# Changing a minibinder against a Propionibacteriales glyoxalase

The target is a glyoxalase from Propionibacteriales, or possibly one domain of it.

Target sequence: MDFKYRQTVLDASDIDAEAAFWAGLLDGTISPGSDRWRNVWIDSNWQLAIQLAEDHLPPTWPDKAVPQQIHFDLYVEGAAAVGPVAAKIIELGGRVARPAPDRSTPRGIDVFASPAGHLVCICWLPREDQ

Starting minibinder: QKFLSEKDVYSVVFSSVEEAKKKLKEKYGIDLEDLKEDIKELEKIATAFLKNNGHITDKKEAKEALKQLLIVVKAYLEYVIERAKKAAQ

This is the structural model for those sequences.
């Protein structure tokens, strides 16, 4: 089976804020869609889209009142590489959802949320040159 | 009453920068002389943080927001420290 496009669609009540977050984080570009849609191009194909949901409830994770269902893992090399990413996430309107308890370990995870509350885990791995 | 001020936000940034400079000097013998671009980046973070949290008028919520800012600023300064250590090798 040959699919022409593959994309992940995220709900948001503010589609411009959400699209700007993912485009900024992933070095993508936003193309206009409609009043209810933004496309986020990461490479030569569409990778994300943001769909308007006026009544969207952001996930409250790690609290369970509004559970998250799907999230993103992004991998970086070494714990120190988390710092610039965390800074960029805040600059783009994201927030800390759960900081790593210890960044001195060779592996770990800092959890952030987009403006719409979609989780993005910044996962560090051991540096290959160490 | 408004509990999240520009003064509080920038205080987190600048006190963290001074702590990082002190750590580098005392632990590794490295003088950080050129932080202009890193300070610009942290000021952008502070500005964005104020914009995103300007609505806060609850004392407990403001304290929690400042804790999140501190976490991010310290994570960025850990990167700056590692970059400085690598450059000194």
């Amino acid at each position: 089976m040959d699919f022409k496009y593959r994309q992940t669609v995220l709900d948001a009540s503010d589609i411009d804020a959400e699209a700007a977050f993912w485009a900024g984080l992933l070095d993508g570009t936003i193309s206009p869609g409609s009043d209810r849609w933004r496309n986020v191009w990461i490479d030569s194909n569409w990778q994300l889209a943001i769909q308007l949901a006026e009544d969207h409830l952001p996930p409250t994770w790690p609290d369970k009142a509004v559970p998250q269902q799907i999230h993103f893992d992004l991998y970086v090399e070494g714990a120190a590489a988390v710092g610039p990413v965390a800074a960029k996430i805040i600059e783009l309107g994201g927030r800390v959802a759960r900081p790593a308890p210890d960044r001195s370990t060779p592996r770990g995870i800092d959890v952030f949320a987009s403006p719409a509350g979609h989780l993005v885990c910044i996962c560090w791995l051991p540096r290959e040159d160490q | 009453q408004k509990f999240l001020s520009e003064k509080d936000v920038y205080s987190v940034v600048f006190s963290s920068v001074e702590e990082a400079k002190k750590k580098l000097k005392e632990k590794y013998g490295i003088d950080l002389e050129d932080l202009k671009e890193d300070i610009k980046e942290l000021e952008k973070i502070a500005t964005a943080f104020l914009k995103n949290n300007g609505h806060i008028t609850d004392k407990k919520e403001a304290k929690e927001a400042l804790k999140q800012l501190l976490i991010v600023v310290k994570a960025y300064l850990e990167y700056v420290i590692e970059r400085a250590k690598k450059a000194a090798q």

All structures and binding outcomes described here were computed, not measured.

## I45→R + Q68→W + Y76→L + E82→M

In the binder's second helix, I45 lay against target A87 and I90. In its third, Q68 hydrogen-bonded to the backbone of target V96, Y76 covered target G83, P84 and A87, and E82 touched target A80. Together, the changes were predicted to hurt binding severely. No reliable pose emerged, and the starting design remained the incumbent. Placing a charged arginine against nonpolar side chains may have been costly, but no change was tested separately.

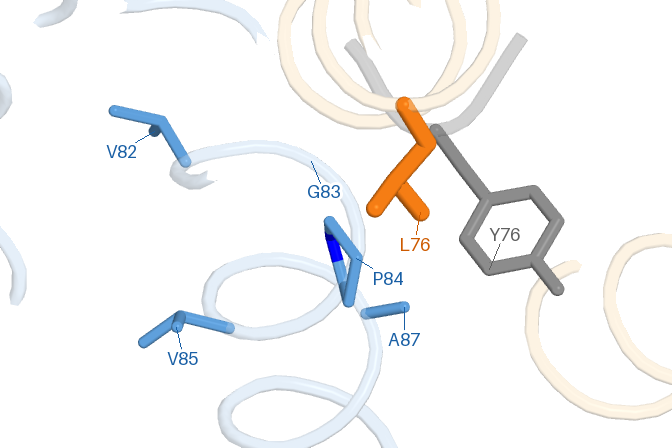
Y76→L overlaid on the incumbent's pose near target G83, P84 and A87, with the old side chain gray, the new one orange and target residues blue. These views use one predicted model apiece and draw its polar contacts as dashes; the discussion ignores those that don't recur across predictions.

## E41→V + A48→G + Y76→F + Y79→V

On the binder's second helix, E41 sat near the like-charged target E91, which A48 also touched. On the third, Y76 and Y79 both rested on target P84. Computed binding was far weaker than the incumbent's, and the candidate was dropped. Its placement was uncertain. Any relief of charge repulsion may have been outweighed by lost surface and by glycine's tendency to loosen helices.

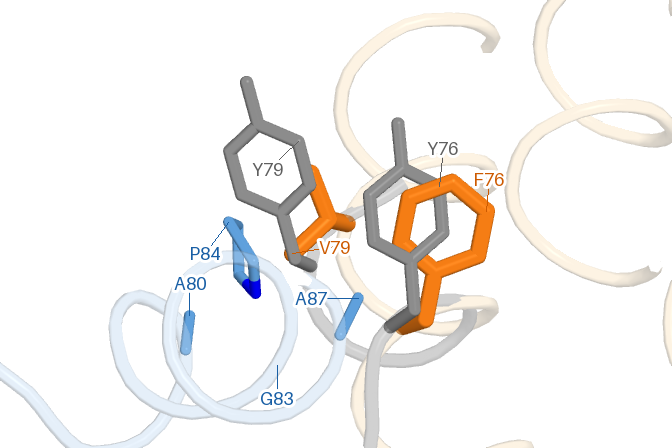
Y76→F + Y79→V beside target A80, G83, P84 and A87.

## A48→Y + N52→S + Q68→K + Y79→V

Binder N52, in the second helix, and Q68 hydrogen-bonded to the target backbone at I90 and V96, respectively. Binder A48 met target E91, and Y79 met target P84. With these changes, the binder was expected to bind much less avidly, so the incumbent stayed. The model could not settle on a complex. Crowding by the new tyrosine and disruption of the backbone bonds were both plausible causes.

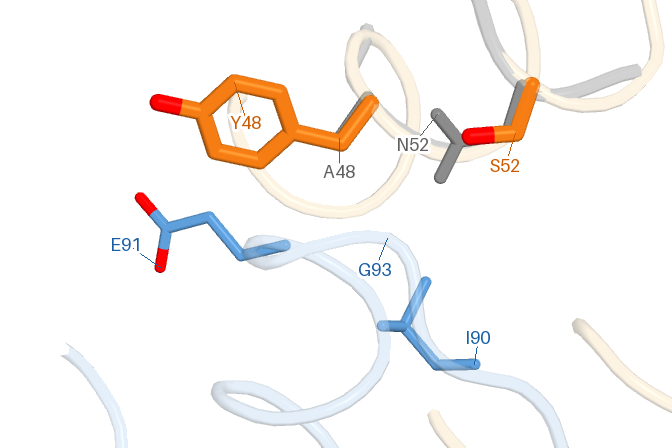
A48→Y + N52→S overlaid on the incumbent's pose near target I90, E91 and G93.

## Y79→W

Binder Y79 lay against P84 in the target's helix. Predicted binding after this change remained comparable, and the incumbent was kept. Tryptophan preserved that contact and also reached target A80. The site apparently accommodated a larger aromatic ring without rewarding the extra coverage.

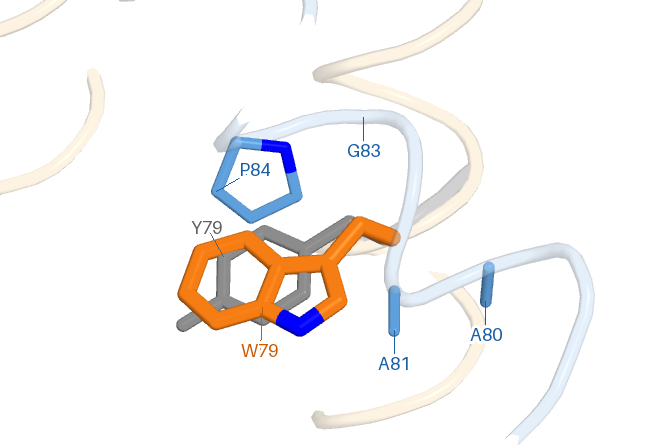
Y79→W beside target A80, A81, G83 and P84.

## A48→E + F49→Y + V72→T + Y76→F

Binder F49 (second helix) and V72 (third helix) flanked target I90, with V72 also touching target A86. Binder A48 met target E91, while Y76 covered target G83, P84 and A87. With these changes in place, the target was predicted to be engaged far worse than by the incumbent. The discarded candidate had no dependable pose. It brought an acid toward target E91 and two hydroxyls toward a nonpolar patch, either of which could have been unfavorable.

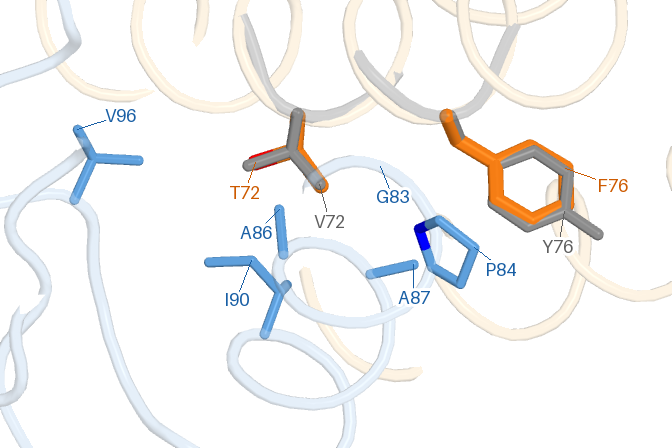
V72→T + Y76→F overlaid on the incumbent's pose near target P84, A86, A87 and I90.

## Q68→I

Binder Q68 lay against V96, on a target strand, and hydrogen-bonded to its backbone. The change hurt predicted binding greatly and was not kept. Isoleucine still touched target V96 but could not form the bond. Binder K44 and A48 gained packing on target E91 and I90, respectively, while F49 lost its contact with I90 and N52 its bond to that residue's backbone. The exposed strand probably suited a polar partner, and the change also appeared to shift the neighboring helix.

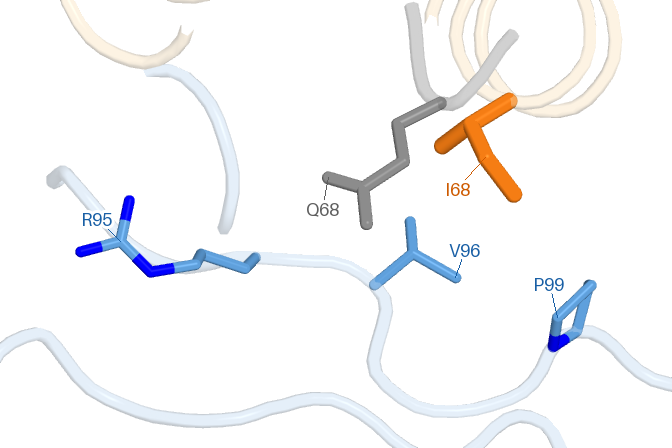
Q68→I beside target R95, V96 and P99.

## F49→L + I71→Y + V72→L + E82→D

Binder F49 and V72 touched target I90, and E82 touched target A80. I71, in the binder's third helix, rested on P99 in a target loop. The calculation gave far weaker binding, leaving the incumbent in place.

The candidate nevertheless made new contacts. Binder Y71 spread across target V96, P99, D110 and F112 and hydrogen-bonded to D110, while D82 formed a salt bridge with target R127. Binder L72 kept valine's partners, but L49 only grazed target I90, and binder A48 and Y76 lost target E91 and G83, respectively. The gains may have come at the expense of a close fit along the target helix.

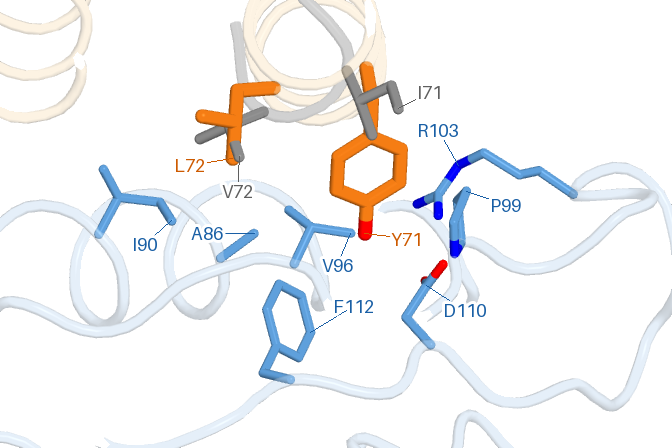
I71→Y + V72→L beside target A86, I90, V96, P99, D110 and F112.

## V72→M

Binder V72 nestled between target A86 and I90, one helical turn apart. With methionine there, the model suggested that the binder would bind far less avidly, and the change was rejected. No convincing pose remained. Since both residues are hydrophobic, shape was the likelier problem: a long side chain may not have fitted where compact valine did.

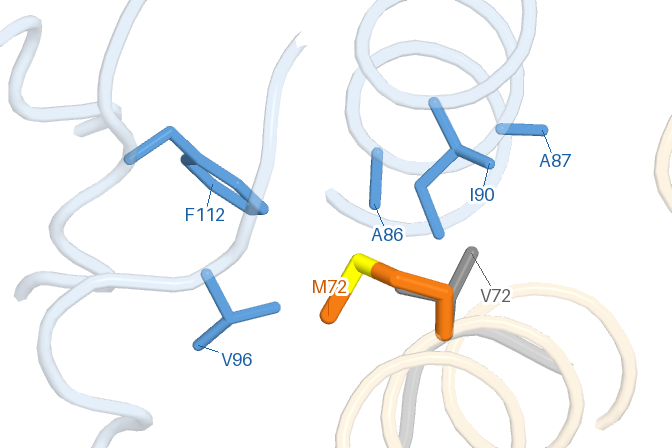
V72→M beside target A86, A87, I90, V96 and F112.

## I45→F

Binder I45 rested on target A87 and I90. Modelled binding deteriorated after this change, and the incumbent stood. Phenylalanine kept both partners, while binder Y79 gained target A80 and binder K86 formed a salt bridge with target D129. The contacts alone did not explain the decline, though the ring may have been too bulky for close packing.

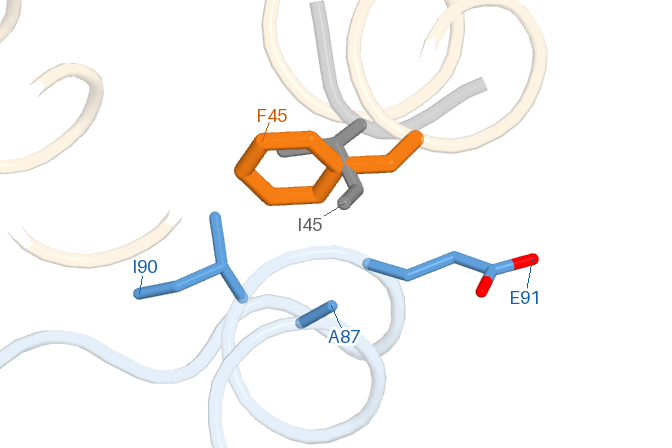
I45→F beside target A87, I90 and E91.

## E41→L + I45→L + N52→G + A75→G

Binder E41 faced target E91, I45 lay on target A87 and I90, and N52 bonded to the backbone of target I90. A75, in the binder's third helix, only brushed target G83 and R103. With these changes, modelled engagement was much poorer than the incumbent's, and none was retained. Binder L45 kept its partners, but L41 scarcely reached target A87, G52 made no lasting contact, and G75 remained marginal. The lost hydrogen bond and two helical glycines were plausible liabilities.

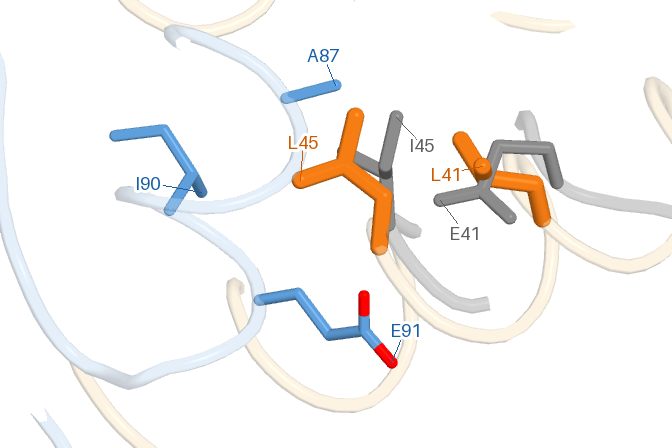
I45→L + E41→L beside target A87, I90 and E91.

## A75→G

Here the only change was at binder A75, which lay just within reach of target G83 and R103. It was predicted to hurt binding badly and was set aside. The faint contacts persisted, so they offered no explanation. Removing the methyl group may have destabilized the third helix or left a gap. This change could also have accounted for much of the preceding candidate's decline.

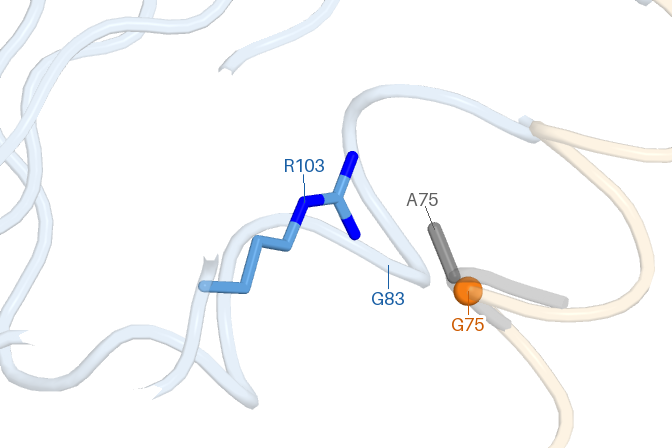
A75→G beside target G83 and R103.

## V72→G

This change removed the binder side chain that sat against target A86 and I90. Computed binding was far weaker, and the incumbent was unchanged. The binder could no longer be placed with confidence. Glycine probably left a cavity and loosened the helix. Taken with methionine, it suggested a narrow size requirement at this position.

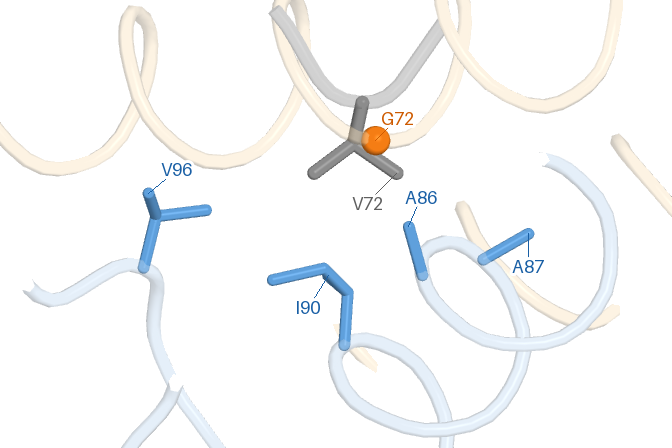
V72→G beside target A86, A87, I90 and V96.

## I45→V

Binder I45, against target A87 and I90, was shortened by one carbon. With valine, the binder was predicted to bind more avidly, and this candidate became the incumbent. V45 retained both partners and added target E91. Binder K44 also packed against E91, although F49 lost target I90. A smaller side chain may have let the helices settle together more comfortably, consistent with the poorer result for phenylalanine.

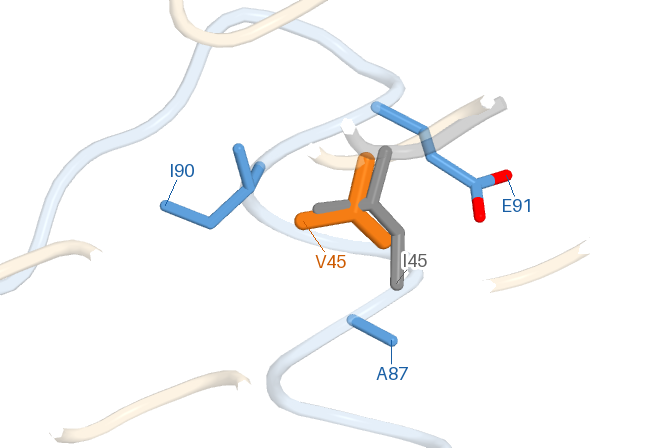
I45→V beside target A87, I90 and E91.

## A48→V + N52→H + Q68→P + I71→V

In the new incumbent, binder A48 touched target E91, and N52 met target G93 while bonding to the backbone of target I90. Binder Q68 and I71 rested on target V96 and P99, respectively. Predicted binding deteriorated sharply, so the I45→V design was kept. Binder P68 and V71 held their contacts, but V48 and H52 made only glancing ones, and the backbone bond disappeared. Proline may also have distorted the third helix.

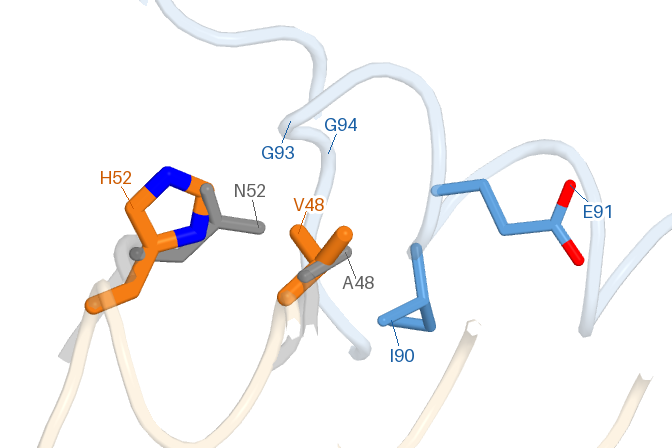
A48→V + N52→H beside target I90, E91, G93 and G94.

## E41→N + V72→M + A75→T + Y76→R

Binder E41 remained close to target E91, and V72 sat on target A86 and I90. Binder A75 skimmed target G83 and R103, while Y76 covered target G83 and P84. With these changes in place, the target was expected to be engaged far worse than by the incumbent, which stayed. No trustworthy pose was found. V72→M had done the same alone in the starting design, so little could be inferred about the other changes.

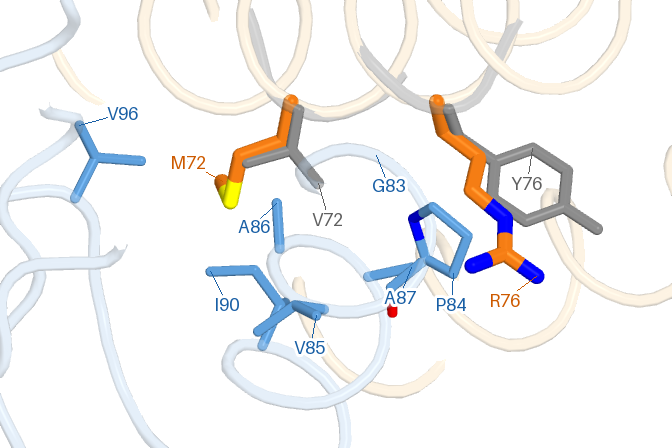
Y76→R + V72→M overlaid on the incumbent's pose near target G83, P84, A86 and I90.

## E41→Y + Q68→E + A75→L + Y79→W

Binder E41 faced the negative charge of target E91, Q68 touched target V96, A75 hardly reached target G83 and R103, and Y79 lay on target P84. The combination helped predicted binding and became the incumbent.

Binder Y41 packed on target A87 and E91, hydrogen-bonding to E91 and to the backbone of target K88. Binder E68 met target R95 and V96 and bonded to the V96 backbone. Binder L75 lay against target R103, and W79 spanned target A80 and P84. Elsewhere, binder K44 regained a salt bridge with target E91, F49 returned to I90 and V72 added A87, while V45 lost E91 and N52 lost its backbone bond.

Replacing a repulsion with hydrogen bonds, bringing an acid near an arginine and filling space at binder position 75 could each have helped. Only Y79→W had been tested alone, with little effect, so no single change could be credited.

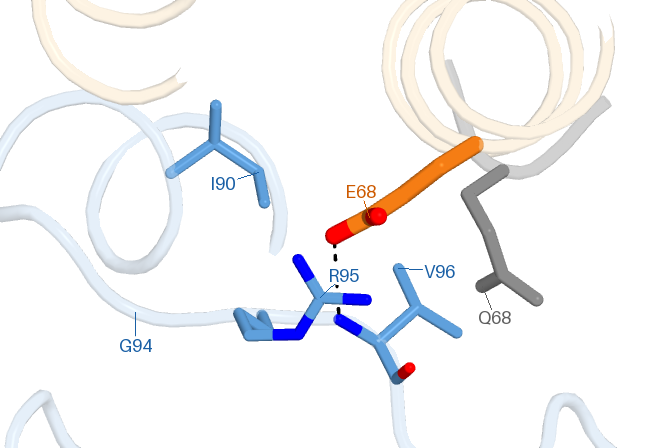
Q68→E beside target I90, G94, R95 and V96.

## The resulting design

The best design carried E41→Y + I45→V + Q68→E + A75→L + Y79→W. It had a confidently modelled interface and was predicted to bind far better than the starting design.

Final sequence: QKFLSEKDVYSVVFSSVEEAKKKLKEKYGIDLEDLKEDIKYLEKVATAFLKNNGHITDKKEAKEALKELLIVVKLYLEWVIERAKKAAQ

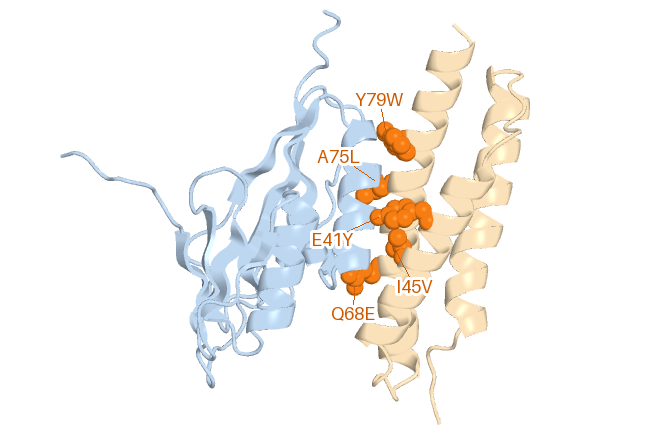
The final complex, with the target pale blue, the binder pale orange and side chains that differ from the start shown as orange spheres.

## What the predictions favored

The predictions favored close nonpolar packing along the target helix from A80 to E91. At its center, target A86, A87 and I90 were best matched by compact valines at binder positions 45 and 72, supported by F49, with the small A48 against target E91. Binder Y76 and an aromatic residue at 79, either tyrosine or tryptophan, covered the region around target P84, while I71 met target P99.

Around that core, the favored design offered polar partners: binder Y41 and K44 for target E91, and E68 for the strand at target R95 and V96. It also placed binder L75 against target R103. The support for Y41, E68 and L75 came only from their use together.

The clearest changes to avoid were methionine or glycine at binder position 72, glycine at 75, isoleucine at 68 and, less severely, phenylalanine at 45. Added contacts did not reliably improve predicted binding, which seemed to depend more on preserving the fit between the helices.